# Designing a minibinder against a Mob1-like protein

A helical protein surface that mixes leucines and aromatic rings with acids, amides and histidines poses a chemical problem. A binder must cover the nonpolar patches without depriving the polar groups of hydrogen-bond partners. The target here is a Geotrichum candidum protein similar to yeast Mob1, a component of the mitotic exit network.

Target sequence: MASLFQSFHGGRTRGTVSTKLTPTALSSSYSSDAGNTPLITNILRQYAEATLGAGSLQTAVLLPEGEDEHEWIAVHVHDFCNQINLLYGTITDFCVPYSSNGSTSCCCTRMMATDDYEYLWQDPQDPEYQRPTAMPARDYIDCLIAWCHGHLNNETIFPTQPGVSFSLQSLPVFKMMLKRLFRVYAHIYCHHFNQITELGLQPHLNTSLKHFVLFTRQFGLVDPAEFAPLQELITILLNDN

Starting design, a helical minibinder of 65 residues: KLSYREKMFENSIFLPILFAIFKVAAKSKSAKKYLKSILENALKYLSSGNPEIKEILEEFLKELE

Predicted structure:
Amino acid sequence: MASLFQSFHGGRTRGTVSTKLTPTALSSSYSSDAGNTPLITNILRQYAEATLGAGSLQTAVLLPEGEDEHEWIAVHVHDFCNQINLLYGTITDFCVPYSSNGSTSCCCTRMMATDDYEYLWQDPQDPEYQRPTAMPARDYIDCLIAWCHGHLNNETIFPTQPGVSFSLQSLPVFKMMLKRLFRVYAHIYCHHFNQITELGLQPHLNTSLKHFVLFTRQFGLVDPAEFAPLQELITILLNDN
Amino acid sequence: KLSYREKMFENSIFLPILFAIFKVAAKSKSAKKYLKSILENALKYLSSGNPEIKEILEEFLKELE
């Protein structure tokens, strides 16, 4: 809780958090690193700059005219999974059940958000995890990512061919995937926010969560009670234009 | 007119995150491992939607080798 509040306010003003995605951060950072940068890296920078300035997230989550709602949800589930995997991937070295410096106060021996929220892994289709199982956070998140990838590669749940309709049975899977993916946001914010900030990824993590919350609200995909561990942060992010 | 996948990527911060991580990813072996897996999965889903993004992701996969 204390690190989460320090992260949101930074000991300064809340209005400066999202400026790292603004033109100032893009222009100065990129020019200093652009010496012998490959052409492909320059192309990626151009795409990244073009997408960061896209309009309101409230408008961006709306179903485009004429498009299928389940398909719109499916591509967003895939994208959120990718974003969360990228963000978590940057700090997995710190998400260990032991202290690298001999301290035990920072160990991720359990999958937690705040002290009131522990998540147990369960997968009825996995003989090892048929019952709710406590495990270190890194093990939990590895199971979750593998489980999500299994669904994303399942053509019955996520058809990839144009014109193939989504089954009504896909929606419960989308909802469960999003519910569990939120737990990764909660863990990162509660236990790894300092590492995210040192990497300069706080604006990206904040925008990713804001988009996730707005999208899941737009289509009724996640029970609002699931957001409880991060509710104060979410309230700030949604009020921060 | 943009396809729905292009509209999704227009408002996604996946590429901004990828760019930010690429600039600092050399400092974390765990990030490199996850990034390779993530790029491989993204290529499966994007292959029909945007060939320029596909080419960029393929070049990043080569640089991770």
């Amino acid at each position: 809780m204390a690190s989460l509040f320090q992260s949101f306010h930074g000991g300064r003003t809340r209005g400066t958090v999202s400026t790292k995605l603004t033109p100032t951060a893009l222009s100065s950072s990129y020019s200093s690193d652009a010496g012998n940068t490959p052409l492909i890296t320059n192309i990626l920078r151009q795409y990244a700059e073009a997408t960061l300035g896209a309009g309101s997230l409230q408008t961006a989550v709306l179903l485009p005219e004429g498009e299928d709602e389940h398909e719109w949800i499916a591509v967003h589930v895939h994208d959120f999974c990718n974003q969360i995997n990228l963000l978590y991937g940057t700090i997995t070295d710190f998400c260990v059940p032991y202290s690298s410096n001999g301290s035990t106060s920072c160990c991720c021996t359990r999958m937690m958000a705040t002290d009131d929220y522990e998540y147990l892994w369960q997968d009825p289709q996995d003989p090892e995890y048929q019952r709710p199982t406590a495990m270190p956070a890194r093990d939990y998140i590895d199971c979750l990512i593998a489980w999500c990838h299994g669904h994303l590669n399942n053509e019955t749940i996520f058809p990839t061919q144009p014109g193939v309709s989504f089954s009504l049975q896909s929606l419960p899977v989308f909802k469960m995937m999003l519910k569990r993916l939120f737990r990764v946001y909660a863990h990162i914010y509660c236990h790894h926010f300092n590492q995210i900030t040192e990497l300069g990824l706080q604006p990206h993590l904040n925008t990713s969560l804001k988009h996730f919350v707005l999208f899941t609200r737009q289509f009724g995909l996640v029970d609002p009670a699931e957001f409880a561990p991060l509710q104060e942060l979410i309230t700030i992010l949604l009020n921060d234009n | 007119k943009l396809s729905y996948r292009e509209k999704m990527f227009e408002n996604s911060i996946f590429l901004p995150i990828l760019f930010a991580i690429f600039k600092v990813a050399a400092k974390s072996k765990s990030a490199k491992k996850y990034l390779k897996s993530i790029l491989e999965n993204a290529l499966k889903y994007l292959s029909s939607g945007n060939p320029e993004i596909k080419e960029i992701l393929e070049e990043f996969l080569k640089e991770l080798e």

All structures and binding effects described here come from prediction, and none from laboratory measurement. Each round makes one edit to the binder and compares it with the baseline, the best design so far.

## Round 1: E10M

E10M is predicted to impair binding. The glutamate, in the binder's first helix, only grazes target T51, whereas methionine packs against target Y47. Binder R5 and M8 also gain contacts. These additions do not explain the loss, though removing the negative charge may matter.

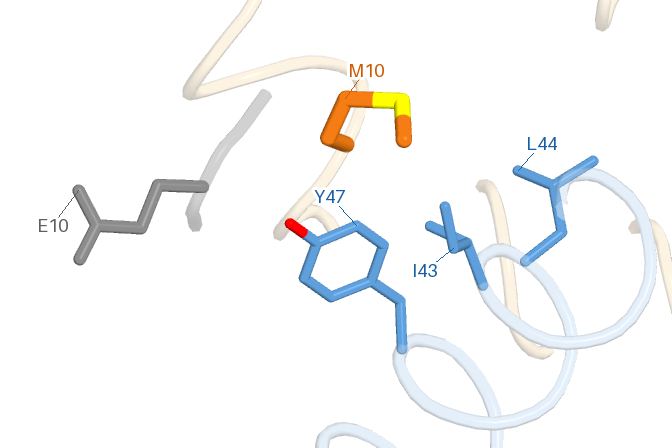
E10M near target I43, L44 and Y47, with the old side chain in gray, the new one in orange and target residues in blue. Here and below, any dashes link polar atoms that lie close in one sampled model; the description keeps to bonds found in a majority of the models.

## Round 2: I17V

I17V is predicted to be strongly deleterious. From the second helix, isoleucine nestles among target Q83, L86, L87 and H204. Valine is just one carbon shorter, yet the variant cannot be placed on the target with confidence. The pocket probably needs the longer side chain to fill it.

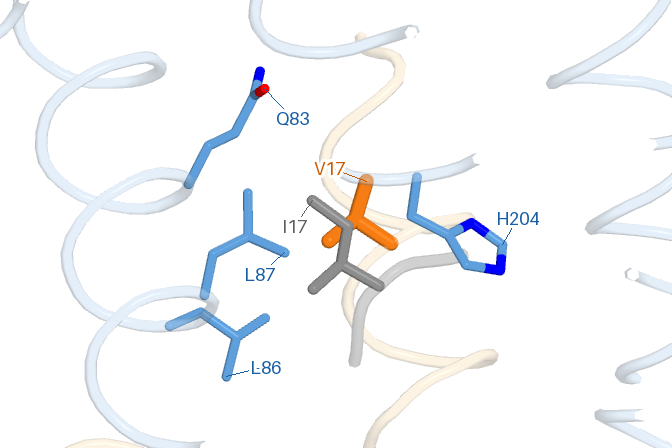
I17V with target Q83, L86, L87 and H204.

## Round 3: Y45Q

Y45Q is predicted to be neutral. The tyrosine, in the third helix, lies against target V75 and H78. Glutamine gives up V75 but stays against H78 and hydrogen-bonds to it. The polar interaction plausibly offsets the lost ring surface. With no clear gain, the baseline keeps tyrosine.

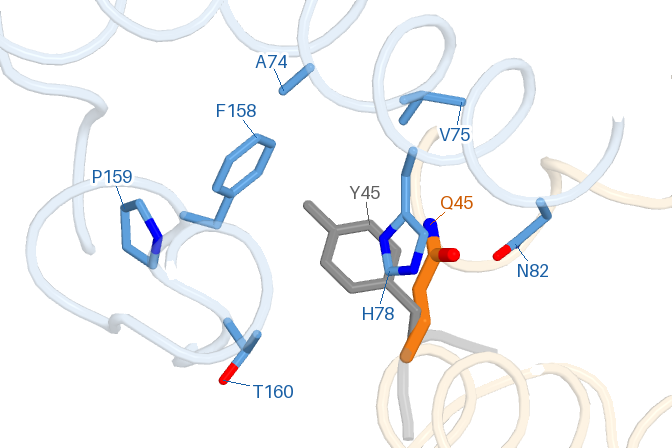
Y45Q with nearby target residues, including V75 and H78.

## Round 4: R5I

R5I outperforms the baseline in silico and is carried forward. Arginine in the first helix rests on target V75, while isoleucine only brushes target H78 and N82. The binder shifts, and its Y4 leaves target E67 and W72 for A74, H78 and F158. Since isoleucine itself touches so little, the benefit may come from letting the helix settle differently.

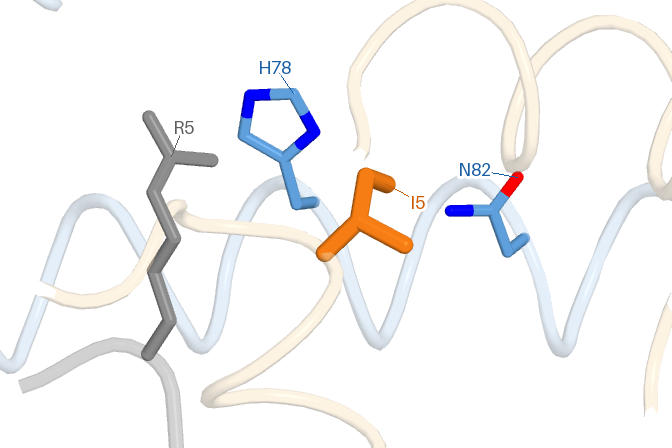
R5I near target H78 and N82, with the old binder overlaid on the new pose.

## Round 5: K23L

K23L underperforms in silico. This second-helix lysine has no persistent partner, and leucine adds packing against target L44 and R45. However, the binder moves: its Y4 loses a hydrogen bond to the backbone of target P159, while forming one to H78, and its M8 leaves target N82. The local gain may be outweighed by this rearrangement.

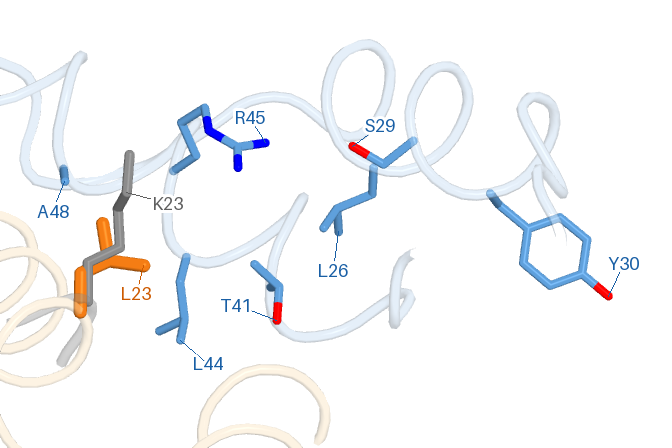
K23L with surrounding target residues, including Y30, L44 and R45.

## Round 6: M8K

M8K is predicted to be deleterious. Methionine in the first helix packs against target D79 and N82. Lysine might seem a natural partner for the aspartate, but the binder adopts a different pose, with lysine against target V75. The site appears to prefer an uncharged chain that is easier to bury.

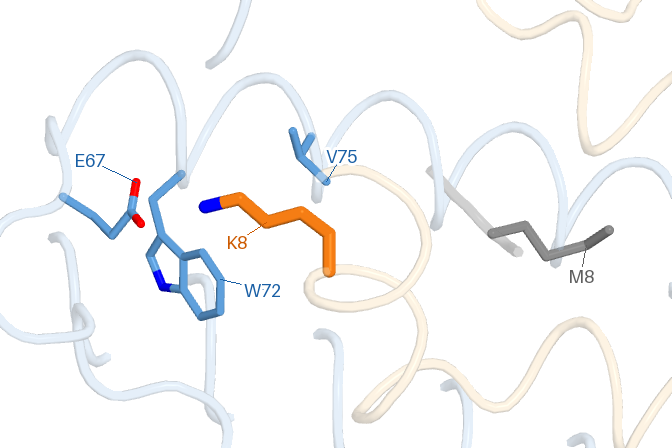
M8K near target E67, W72 and V75, with the old binder overlaid on the new pose.

## Round 7: E10P

Binding is predicted to suffer with E10P. The glutamate has no stable contact in this baseline, and proline scarcely reaches target T51. The pose shifts, taking binder Y4 away from target E71, A74 and F158. Proline lacks a backbone NH and may distort the first helix. Like methionine, it also removes the charge.

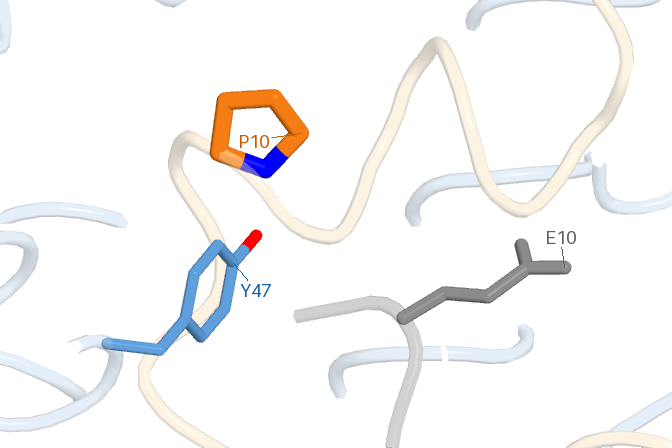
E10P near target Y47, with the old binder overlaid on the new pose.

## Round 8: K23I

K23I underperforms by a wide margin in silico. Although the lysine makes no lasting contact, replacing it leaves the binding mode uncertain. Both nonpolar replacements fare poorly, suggesting that a flexible, charged side chain suits this position. Branching next to the backbone may make isoleucine harder to accommodate than leucine.

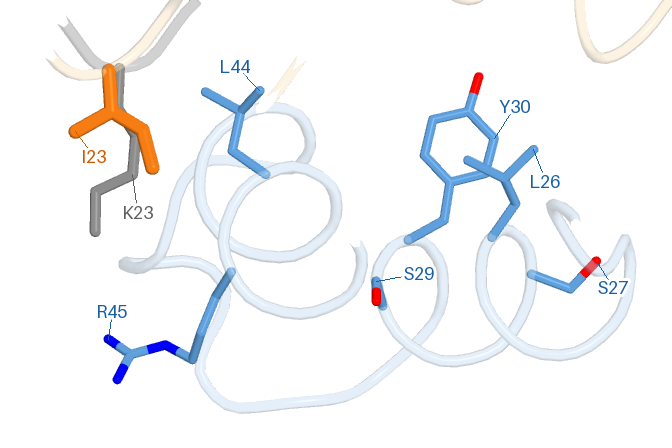
K23I with surrounding target residues, including L26, Y30 and L44.

## Round 9: I38V

I38V is predicted to improve binding and joins R5I in the baseline. Isoleucine in the third helix packs against target N85 and L86, and valine keeps both while adding N82. As the pose adjusts, binder I17 gains contact with target L86. Binder S12 and K44 form hydrogen bonds to target D79 and N153, respectively, although binder I13 loses target L57 and H211.

The smaller side chain probably lets the helix seat more snugly. The same substitution is costly at position 17, so even a conservative edit must be judged by its surroundings.

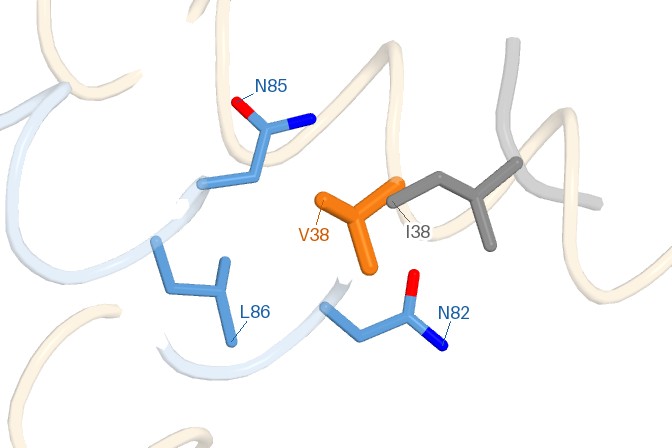
I38V with target N82, N85 and L86.

## Round 10: E63D

E63D is predicted to impair binding severely. Neither acid engages the target steadily from this spot in the fourth helix, so the contacts offer no explanation. Aspartate is a poorer helix former than glutamate and might destabilize the binder.

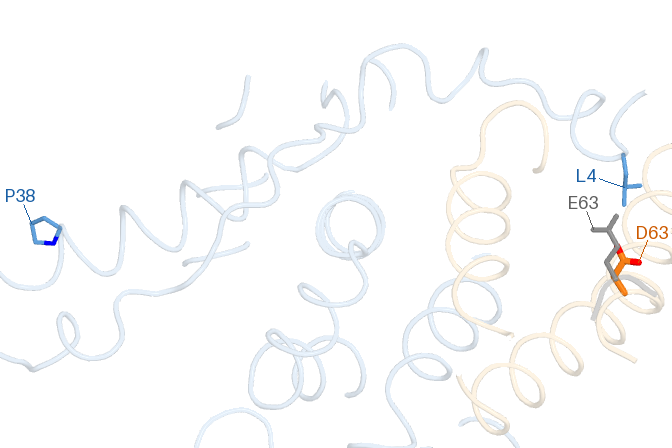
E63D with target L4 and P38.

## Round 11: I17A

I17A greatly underperforms in silico. Isoleucine occupies the pocket formed by target Q83, L86, L87 and H204, and with only a methyl group in its place, no reliable pose emerges. Together with the valine result, this suggests that the pocket anchors the binder and must be well filled.

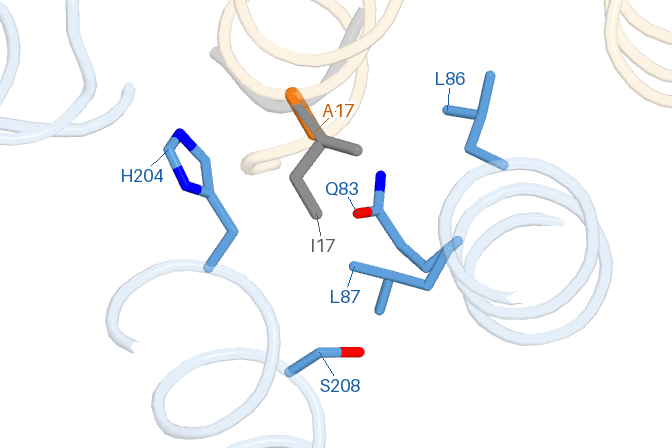
I17A with target Q83, L86, L87, H204 and S208.

## Round 12: E10R

The charge reversal E10R is predicted to be highly deleterious. Neither residue holds a target contact, and new packing by binder M8 on target H78 and binder I13 on target T51 does not account for the decline. All three replacements remove the acid, and reversing its charge costs most. The glutamate may therefore contribute electrostatically, perhaps within the lysine-rich binder itself.

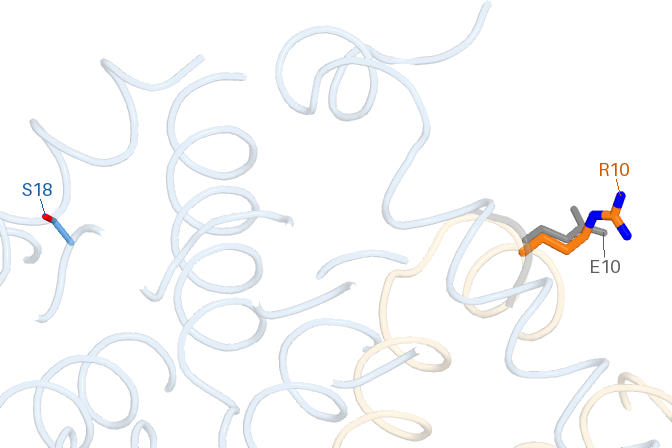
E10R with target S18.

## Round 13: A20D

A20D is predicted to impair binding. Alanine in the second helix sits against target H204, and aspartate keeps that contact while adding a hydrogen bond. Yet the pose shifts, separating binder I13 from target T207 and binder Y45 from target H78. The new bond probably cannot repay the cost of fitting a larger, charged group here.

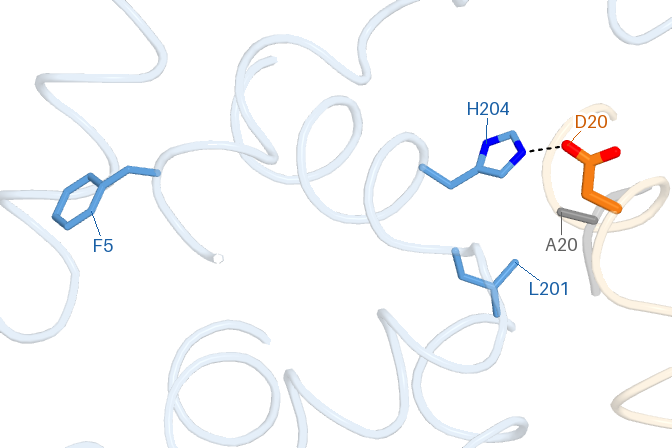
A20D with target F5, L201 and H204.

## Round 14: N11W

N11W falls far short of the baseline in silico. The first-helix asparagine has no consistent partner at this stage, and tryptophan finds none either. The binder shifts, breaking the hydrogen bond from its S12 to target D79 and exchanging target T207 for H211 at its I13. The bulky ring seems to disturb its neighbors without contributing packing.

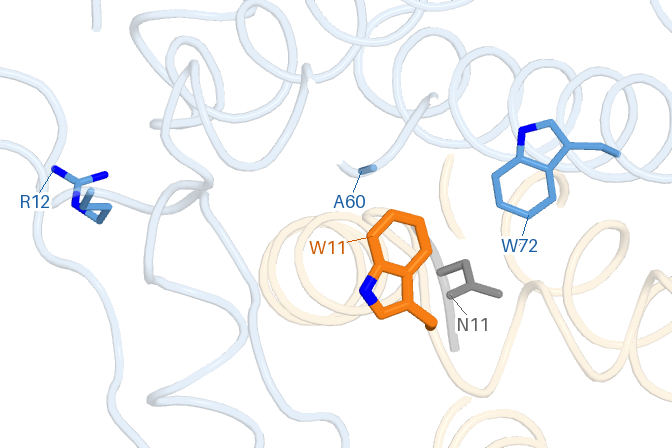
N11W with target R12, A60 and W72.

## Round 15: A20I

A large loss in binding is predicted for A20I. Alanine touches target H204, while isoleucine reaches both H204 and L201, so contacts alone would suggest a gain. Since aspartate also underperforms, size is the likely common problem: a small residue may let the second helix lie close to the target.

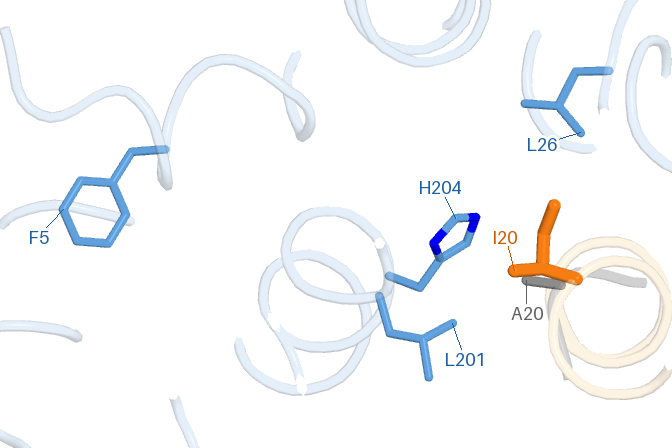
A20I with target F5, L26, L201 and H204.

## Round 16: S30G

S30G is predicted to leave binding essentially unchanged. Serine, near the start of the third helix, hydrogen-bonds to target T92, which glycine only skims. The bond appears to contribute little, perhaps because water can replace it. The baseline retains serine.

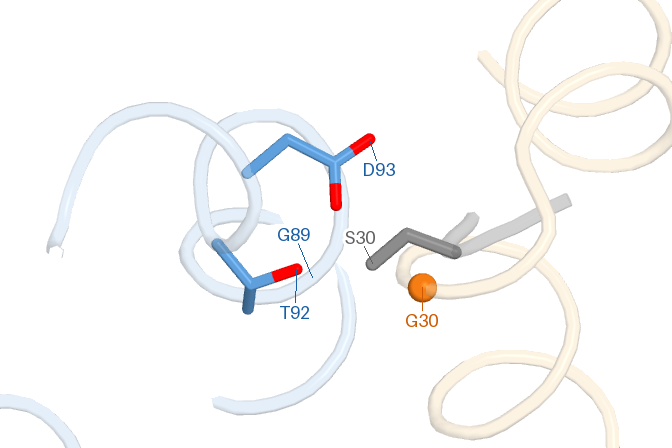
S30G with target G89, T92 and D93.

## Round 17: N50V

N50V is predicted to be strongly beneficial and is kept. Position 50 lies in the loop between the third and fourth helices, where neither asparagine nor valine maintains contact with the target. The contacts therefore leave the gain unexplained. Valine may restrict the loop in a way that helps arrange the helices.

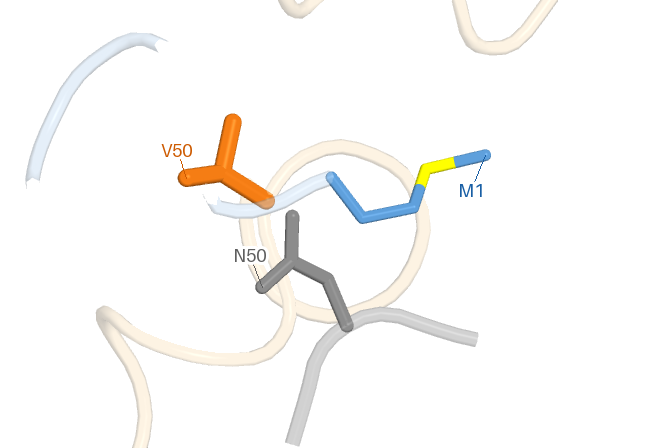
N50V with target M1, with the old binder overlaid on the new pose.

## The final design

The best design combines R5I, I38V and N50V. It far outperforms the starting design in silico, and its interface is predicted with confidence.

Final sequence: KLSYIEKMFENSIFLPILFAIFKVAAKSKSAKKYLKSVLENALKYLSSGVPEIKEILEEFLKELE

In this model, binder Y4 is back against target E67 and W72, so its placement in round 4 does not persist. Binder F22 and K23 now rest on target Y30.

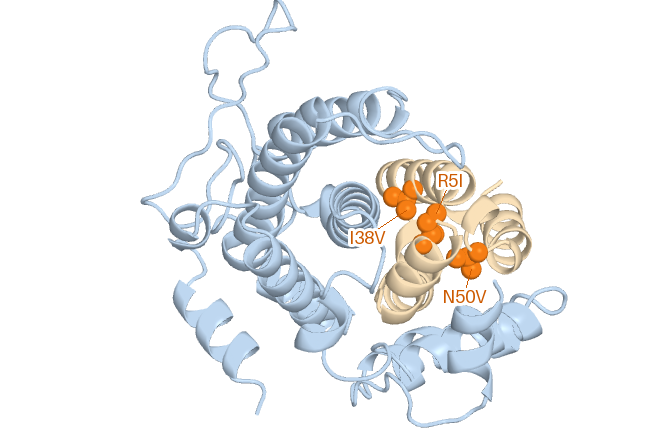
The final complex, with the target in pale blue, the binder in pale orange and side chains that differ from the start as orange spheres.

## What this target wants from a binder

The predictions favor a nonpolar second helix with closely matched side-chain sizes. Binder I17 fills the pocket of target Q83, L86, L87 and H204, and should not be shortened. Position 20 does best as a small alanine against target H204. Binder F14, L18 and I21, though untested, help cover target L86, as does the favored valine at position 38.

Around this core, the models prefer methionine to lysine at position 8 and isoleucine to arginine at position 5. Position 45 accepts tyrosine or glutamine against target H78, and position 30 accepts serine or glycine. Binder S12, S28, Y34 and N41 supply untested hydrogen bonds to target D79 and Q83, D93, D142 and H149, respectively.

Residues with little direct contact also matter: the predictions favor glutamate at 10 and 63, lysine at 23 and valine at 50. They argue against tryptophan at 11, larger residues at 20 and nonpolar replacements at 23, even where an edit adds contact with the target.